The target is ORF98 PTP-2, from Betabaculovirus.

Target sequence: MYDATRINQDLFVGGFYGDVIAMRHFVRQNNVGCVVSLIDSDVAPIKRALYLPDGDHLHVHCEDDAKCGALADNLEMLFNYLWLKIHNEHKTVLIHCHAGVSRSATLAIYYIMRTNQIDYEQAFQYVYGKRAVHPSEHFVELLKGKCVYSYVDNKLVVRVE

Starting minibinder sequence: QKYPYGWPPEELKKLLKALGQTLDQAEKFGPEEIEYDPNSDFDFDFDPNNMDANYRQLDELQQRLEKLPPKAQDKIFKIIDKVLDQ

A model of the two together, with the target as the first chain:
């Protein structure tokens, strides 16, 4: 029905192809309490259809994957927003873009990297096992750049900023 | 049974009927006159052998919905919720 996949207890990743009624039905049926829209089109029809409180629907204007700097520029704010909604407010979040394979997947992977302190490849494989996502090369490089490797007690460990 | 492609046909048919009827009322009579009668003889198009045409109709109806004032949209969404929950 609506193109979305549950990634874990806290997150869905999905697309949006113009059917606001399918999206509204999905949000209602799955008790989604928060939505993050990473799209370059007008979010107003989606916001009207989903009817979430103002603070529970965040839109970042994200152009086409190949040239989208907005996701990189907002990545820390988006992480902090997800953390607030998931851990402080105990809400399930839907992250969506157009096809649900690059912009939204990138944010979901980053969230999993940060919250589990695992590198890009581990987080990608986890998400890919749920939904066949394909972040653009630019986003992959961005997320790999968030990983810092060091030795602690002769073991290689990763820290994700 | 999983729905591999959009709406199941029976759900799409119910959706097209309800959305078409409520849009027609909203456009002709305004947001205060929006009601849905599932037993109405409201005429609408649904071809079980042409799902692409049915989805094009859904897209057109949703564009009409977007043009309505927010109050009318809210009423229609709530009616559609009840139709889909049945």
């Amino acid at each position: 029905m609506y193109d979305a996949t549950r990634i874990n207890q806290d997150l869905f990743v999905g697309g949006f192809y113009g059917d606001v009624i399918a999206m509204r039905h999905f949000v209602r049926q799955n008790n989604v309490g928060c939505v993050v829209s990473l799209i370059d089109s007008d979010v107003a029809p989606i916001k009207r259809a989903l009817y979430l409180p103002d603070g529970d629907h965040l839109h970042v204007h994200c152009e086409d994957d190949a040239k989208c700097g907005a996701l990189a520029d907002n990545l820390e704010m988006l992480f902090n927003y997800l953390w607030l909604k998931i851990h402080n407010e105990h809400k399930t979040v839907l992250i969506h873009c157009h096809a649900g394979v690059s912009r939204s997947a990138t944010l979901a992977i980053y969230y999993i990297m940060r919250t589990n302190q695992i590198d890009y490849e581990q987080a990608f494989q986890y998400v890919y096992g749920k939904r066949a996502v394909h972040p653009s090369e630019h986003f992959v490089e961005l997320l790999k750049g968030k990983c810092v490797y060091s030795y602690v007690d002769n073991k290689l460990v990763v820290r994700v900023e | 049974q999983k729905y591999p492609y959009g709406w199941p046909p029976e759900e799409l048919k119910k959706l097209l009927k309800a959305l078409g009827q409520t849009l027609d009322q909203a456009e002709k009579f305004g947001p205060e006159e929006i009601e849905y009668d599932p037993n109405s003889d409201f005429d609408f198009d649904f071809d079980p052998n042409n799902m692409d045409a049915n989805y094009r109709q859904l897209d057109e109806l949703q564009q009409r919905l977007e043009k309505l004032p927010p109050k009318a949209q809210d009423k229609i969404f709530k009616i559609i919720d009840k139709v889909l929950d049945q």

Every structure and binding outcome here is a computed prediction, with no experiment behind it.

## Candidate 1: Phe77 to Tyr

Phe77, in the binder's third helix, rests against the target's Val20, Arg24 and Ala49. Changing it to Tyr is instructive, because it greatly impairs predicted binding. The model no longer places the binder reliably. The added hydroxyl probably lacks room or a polar partner in this largely nonpolar patch.

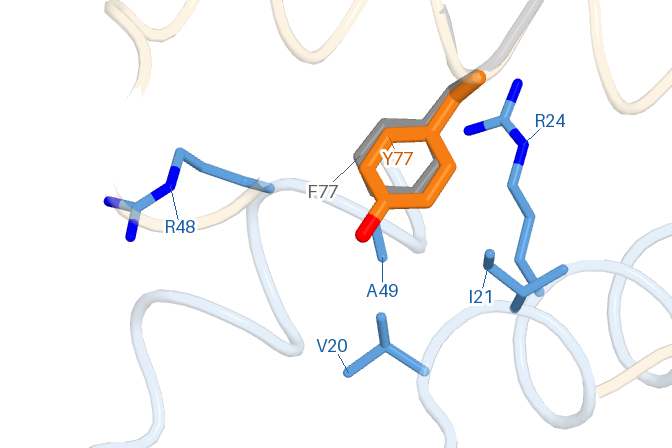
Phe77 to Tyr, overlaid on the earlier pose, with the old side chain gray, the new one orange, and target Val20, Ile21, Arg24, Arg48 and Ala49 blue. These views use one predicted model apiece and draw its polar contacts as dashes; the description keeps to bonds found in a majority of the models.

## Candidate 2: Glu11 to Gln

Glu11, in the first helix, has no lasting contact with the target. Within the binder, the change to Gln sharply decreases predicted affinity. No dependable binding geometry emerges, and the contacts do not explain why.

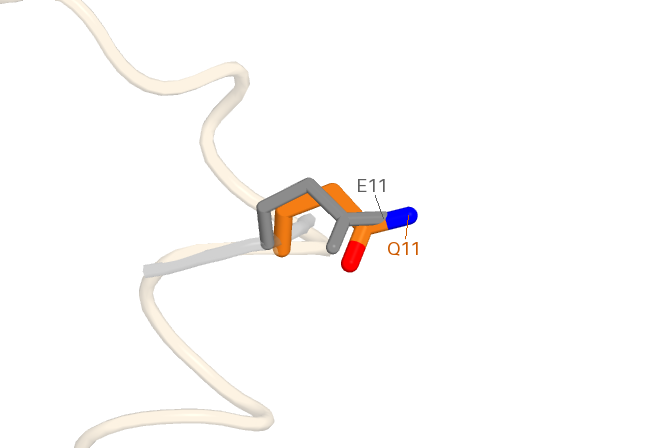
Glu11 to Gln, overlaid on the earlier pose, with no target residue near enough to show.

## Candidate 3: Leu84 to Phe

Leu84, in the third helix, lies against target His25. Phe here seems to diminish modelled affinity greatly. The ring only grazes His25, suggesting that its flat, rigid shape fits less well than the branched leucine.

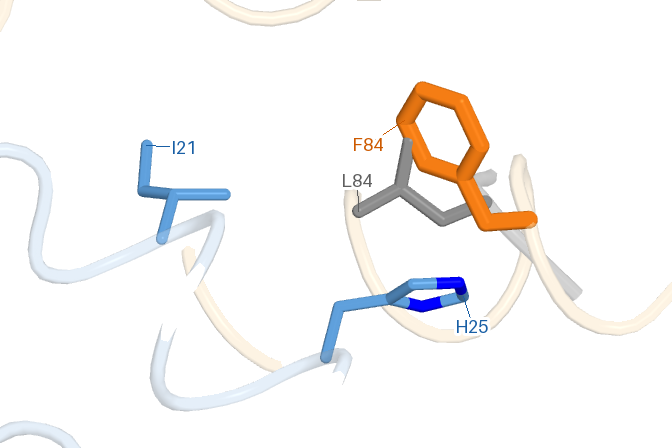
Leu84 to Phe, beside target Ile21 and His25.

## Candidate 4: Leu19 to Asp

Leu19, in the first helix, makes a hydrophobic contact with target Ile21. With Asp in its place, predicted affinity is much worse. The binder's placement becomes uncertain, plausibly because a carboxylate is costly to bury against a hydrocarbon side chain.

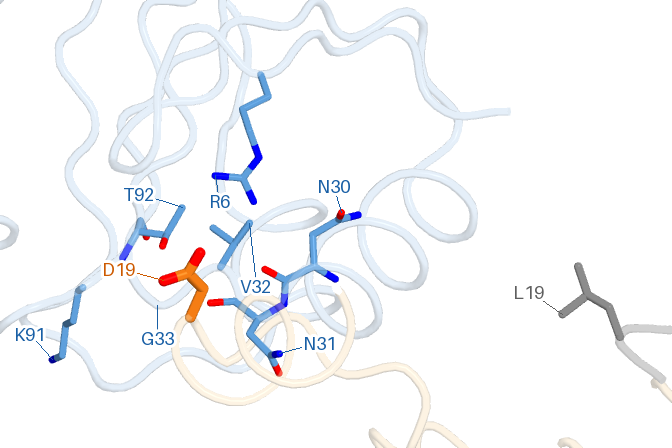
Leu19 to Asp, overlaid on the earlier pose, with target Arg6, Asn30, Asn31, Val32, Gly33, Lys91 and Thr92.

## Candidate 5: Gln62 to Glu

Gln62, in the second helix, touches target Asp19 and Ile21 and hydrogen-bonds to Asp19 and the Val20 backbone. Computationally, the binder carrying Glu compares very unfavorably with the incumbent, which is still the starting design. No convincing complex results. Glu keeps the shape but loses the amide's hydrogen-bond donor, and its charge probably repels Asp19.

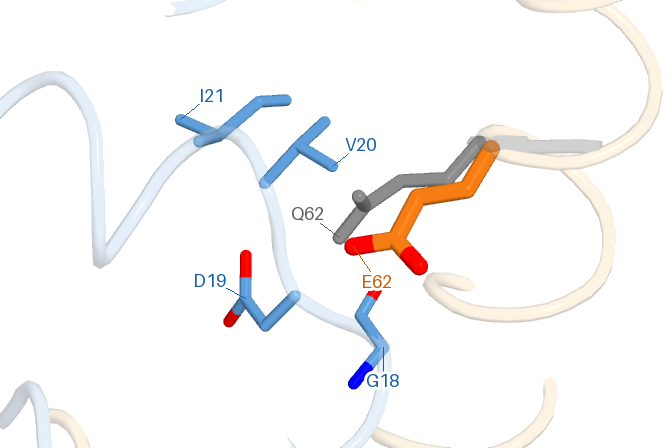
Gln62 to Glu, overlaid on the earlier pose, with target Gly18, Asp19, Val20 and Ile21.

## Candidate 6: Asp74 to Glu

Asp74, in the third helix, just brushes target Tyr51. Lengthening it to Glu merits attention, because it severely impairs predicted binding. The model cannot dock this candidate with confidence. The charge is unchanged, and so faint an original contact offers no explanation.

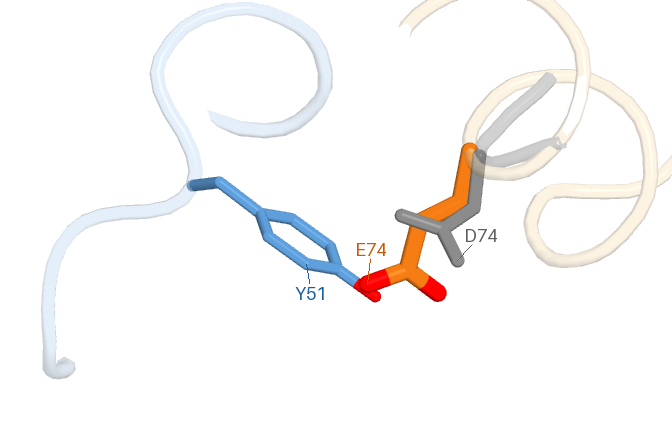
Asp74 to Glu, overlaid on the earlier pose, near target Tyr51.

## Candidate 7: Leu15 to Lys

Leu15, in the first helix, sits against target Ile21. The change to Lys greatly decreases the binder's expected affinity. Lys15 still touches Ile21 and adds a salt bridge to target Asp19, while binder Gln62 loses contact with Ile21. The ion pair apparently cannot repay the cost of bringing a charge into this hydrophobic cluster.

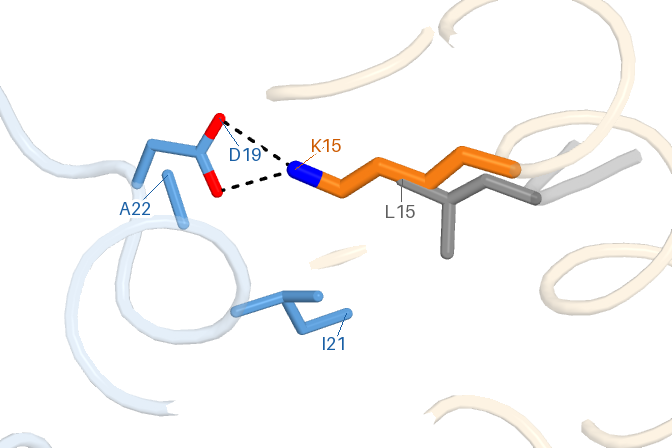
Leu15 to Lys, beside target Asp19, Ile21 and Ala22.

## Candidate 8: Glu66 to Ser

Glu66, in the second helix, leans on target Pro45. Ser here seems to enhance predicted affinity, and this candidate becomes the incumbent. Ser66 makes no persistent target contact. The gain may come from withdrawing a long, charged side chain from a proline that offers it no polar partner.

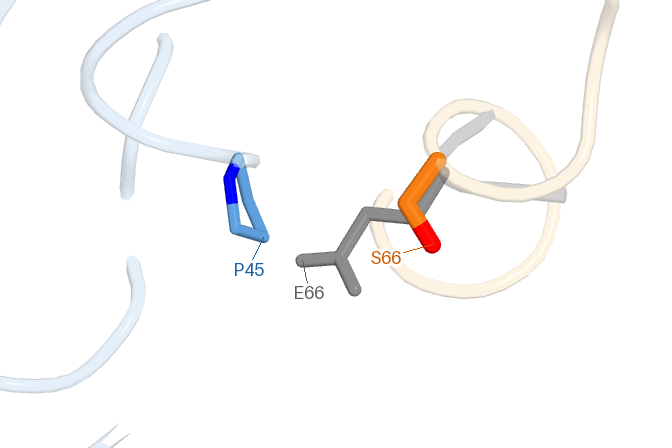
Glu66 to Ser, near target Pro45.

## Candidate 9: Leu58 to Tyr

Leu58, also in the second helix, makes only glancing contact with target Asp19. With Tyr in its place, computed affinity improves, and the new incumbent carries both Ser66 and Tyr58. The tyrosine lies against Asp19 and hydrogen-bonds to it, although binder Leu15 loses contact with target Ile21. Longer reach and a hydroxyl donor probably suit the target's carboxylate.

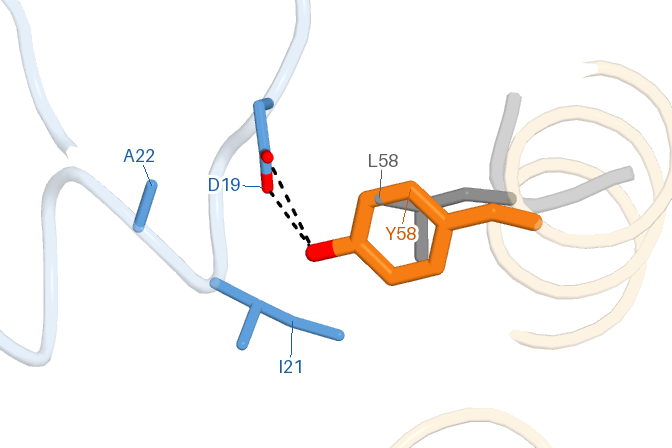
Leu58 to Tyr, beside target Asp19, Ile21 and Ala22.

## Candidate 10: Pro4 to Ile

Pro4, in the binder's N-terminal loop, skims target Tyr17. Computationally, the binder carrying Ile binds comparably to the incumbent, so Pro stays. Ile4 has no regular target contact, suggesting that the original one contributes little.

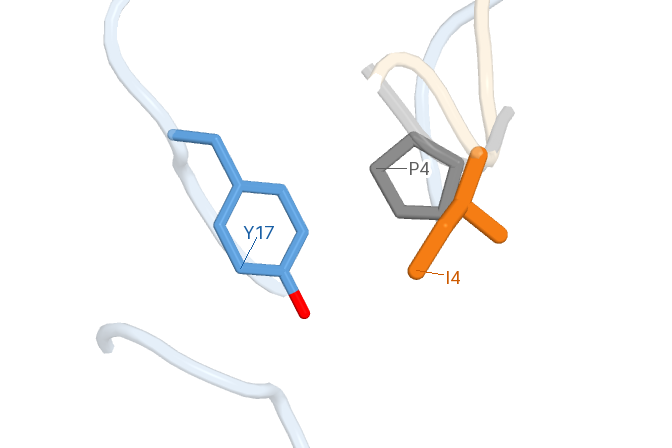
Pro4 to Ile, near target Tyr17.

## Candidate 11: Lys2 to Asn

Lys2, in the same loop, is also in marginal contact with target Tyr17. The change to Asn hardly moves predicted binding and is not kept. Asn2 stays clear of the target, while binder Phe77 gains a contact with target Ile21. The positive charge appears dispensable.

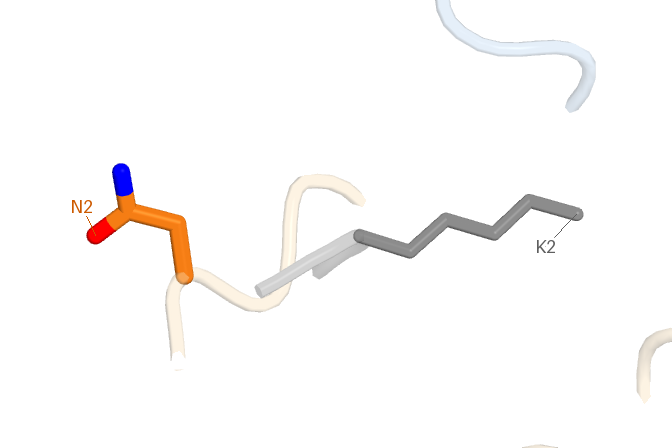
Lys2 to Asn, with the earlier binder overlaid on the new pose and no target residue near enough to show.

## Candidate 12: Gln73 to Ile

In the incumbent, Gln73 of the third helix rests against target Arg48. The change to Ile does not appreciably alter expected affinity, and Gln stays. Ile73 keeps that contact, so a polar side chain seems unnecessary here. Binder Gln62 loses its hydrogen bonds to target Asp19 and the Val20 backbone, with no evident net cost.

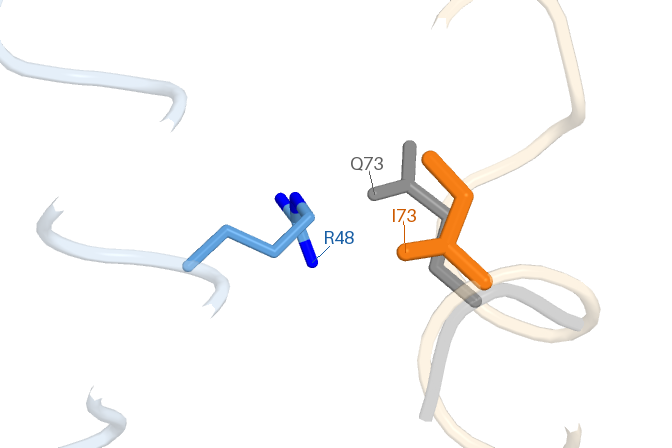
Gln73 to Ile, beside target Arg48.

## Candidate 13: Asp85 to Asn

Asp85, near the end of the third helix, forms a salt bridge with target Arg28 and a hydrogen bond with target Gln29. Asn here seems to diminish modelled affinity. The hydrogen bond survives, but the neutral amide cannot form the salt bridge, which is the likely cost. Binder Trp7 also loses contact with target Met1, and binder Gln62 its hydrogen bond to target Asp19.

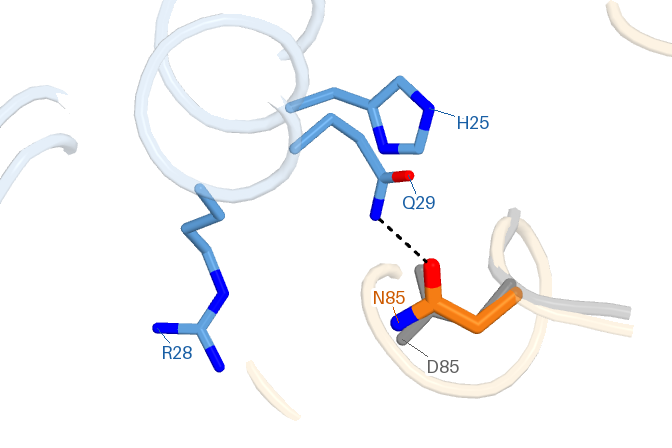
Asp85 to Asn, beside target His25, Arg28 and Gln29.

## Candidate 14: Tyr58 to Ala

The incumbent's Tyr58 both touches and hydrogen-bonds to target Asp19. With Ala in its place, predicted affinity worsens greatly. Ala58 no longer engages the target, and binder Trp7 loses contact with target His25. Added contacts, from binder Pro8 to target Met1 and from binder Leu15 and Phe77 to target Ile21, do not compensate. Like the earlier comparison with Leu, this suggests that position 58 benefits from reaching Asp19, though it does not separate the ring's contribution from the hydroxyl's.

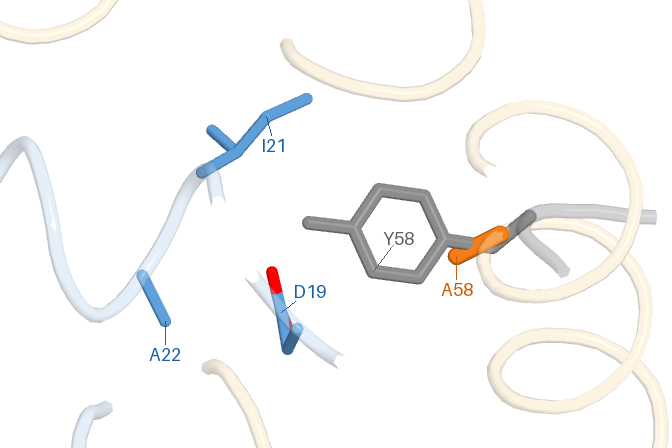
Tyr58 to Ala, beside target Asp19, Ile21 and Ala22.

## Candidate 15: Lys2 to Arg

Lys2, with its faint touch on target Tyr17, is now changed to Arg. Computationally, this candidate binds much like the incumbent, which is retained. Arg2 finds no lasting partner on the target. Since Lys, Asn and Arg fare alike, this side chain probably matters little to recognition.

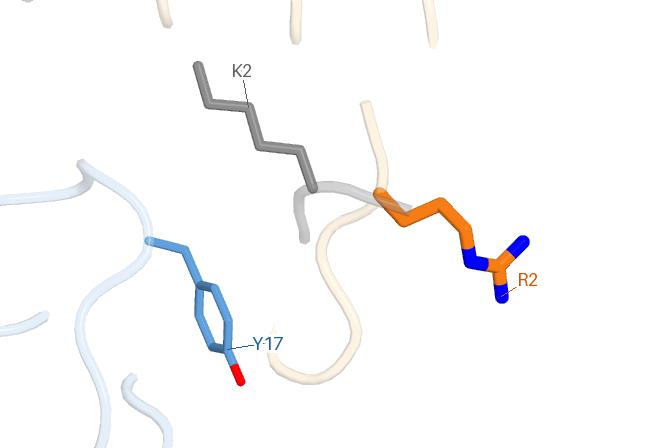
Lys2 to Arg, near target Tyr17.

## Candidate 16: Tyr5 to Phe

Tyr5, in the N-terminal loop, lies against target Asp3. Changing it to Phe leaves predicted binding about where it was, and Tyr stays. The ring still meets Asp3, so the hydroxyl appears unnecessary. Binder Lys2 and Pro8 gain contacts with target Gly18 and Met1, respectively, while binder Gln62 loses its hydrogen bond to target Asp19.

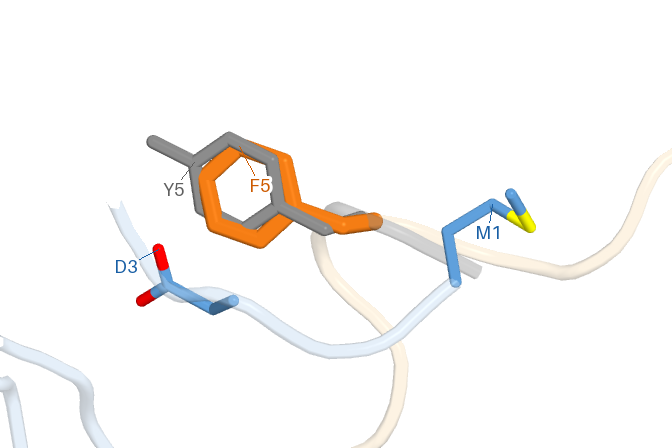
Tyr5 to Phe, beside target Met1 and Asp3.

## What the predictions favor

The best design is candidate 9, which carries Leu58 to Tyr and Glu66 to Ser. It is predicted to bind far better than the starting design, with a confidently modelled interface.

Final sequence: QKYPYGWPPEELKKLLKALGQTLDQAEKFGPEEIEYDPNSDFDFDFDPNNMDANYRQYDELQQRLSKLPPKAQDKIFKIIDKVLDQ

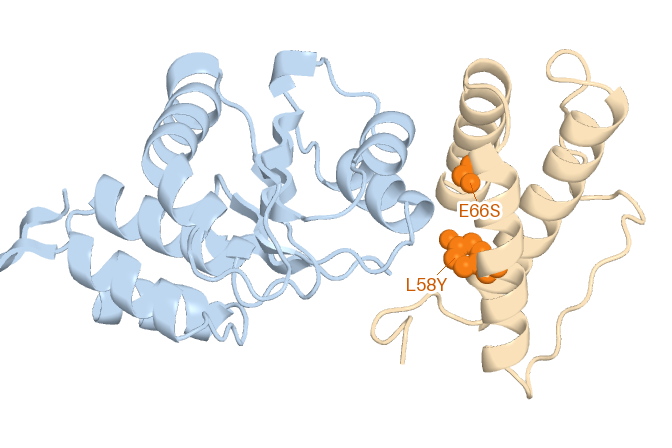
The final complex, with the target pale blue, the binder pale orange and the side chains that differ from the start as orange spheres.

Around target Asp19, the predictions favor neutral hydrogen-bond donors: binder Tyr58, Gln62 and Trp7. Trp7, never varied, also touches target Met1, Ile21, Ala22 and His25, while neighboring Gly6 makes a backbone hydrogen bond with Met1. Avoid Ala at binder position 58 and an acid at 62.

The target's nonpolar surface favors closely fitting hydrophobic partners: binder Leu19 at Ile21, with Leu15 nearby, and Phe77 at Val20, Ala49 and the Arg24 side chain. Binder Leu84 suits target His25. Charge at binder position 15 or 19, a hydroxyl at 77 and an aromatic ring at 84 all fare poorly in the models.

Target Arg24 and Arg28 are met by acids. Binder Asp81, also untested, forms salt bridges with both, and Asp85 is favored over its neutral counterpart beside Arg28. Near target Pro45, the small Ser is preferred to Glu at binder position 66.

Binder positions 2, 4, 5 and 73 tolerate the changes tried. Sparse contact does not guarantee such freedom, however: the predictions strongly favor keeping binder Glu11 and Asp74 over even their close relatives, Gln and Glu.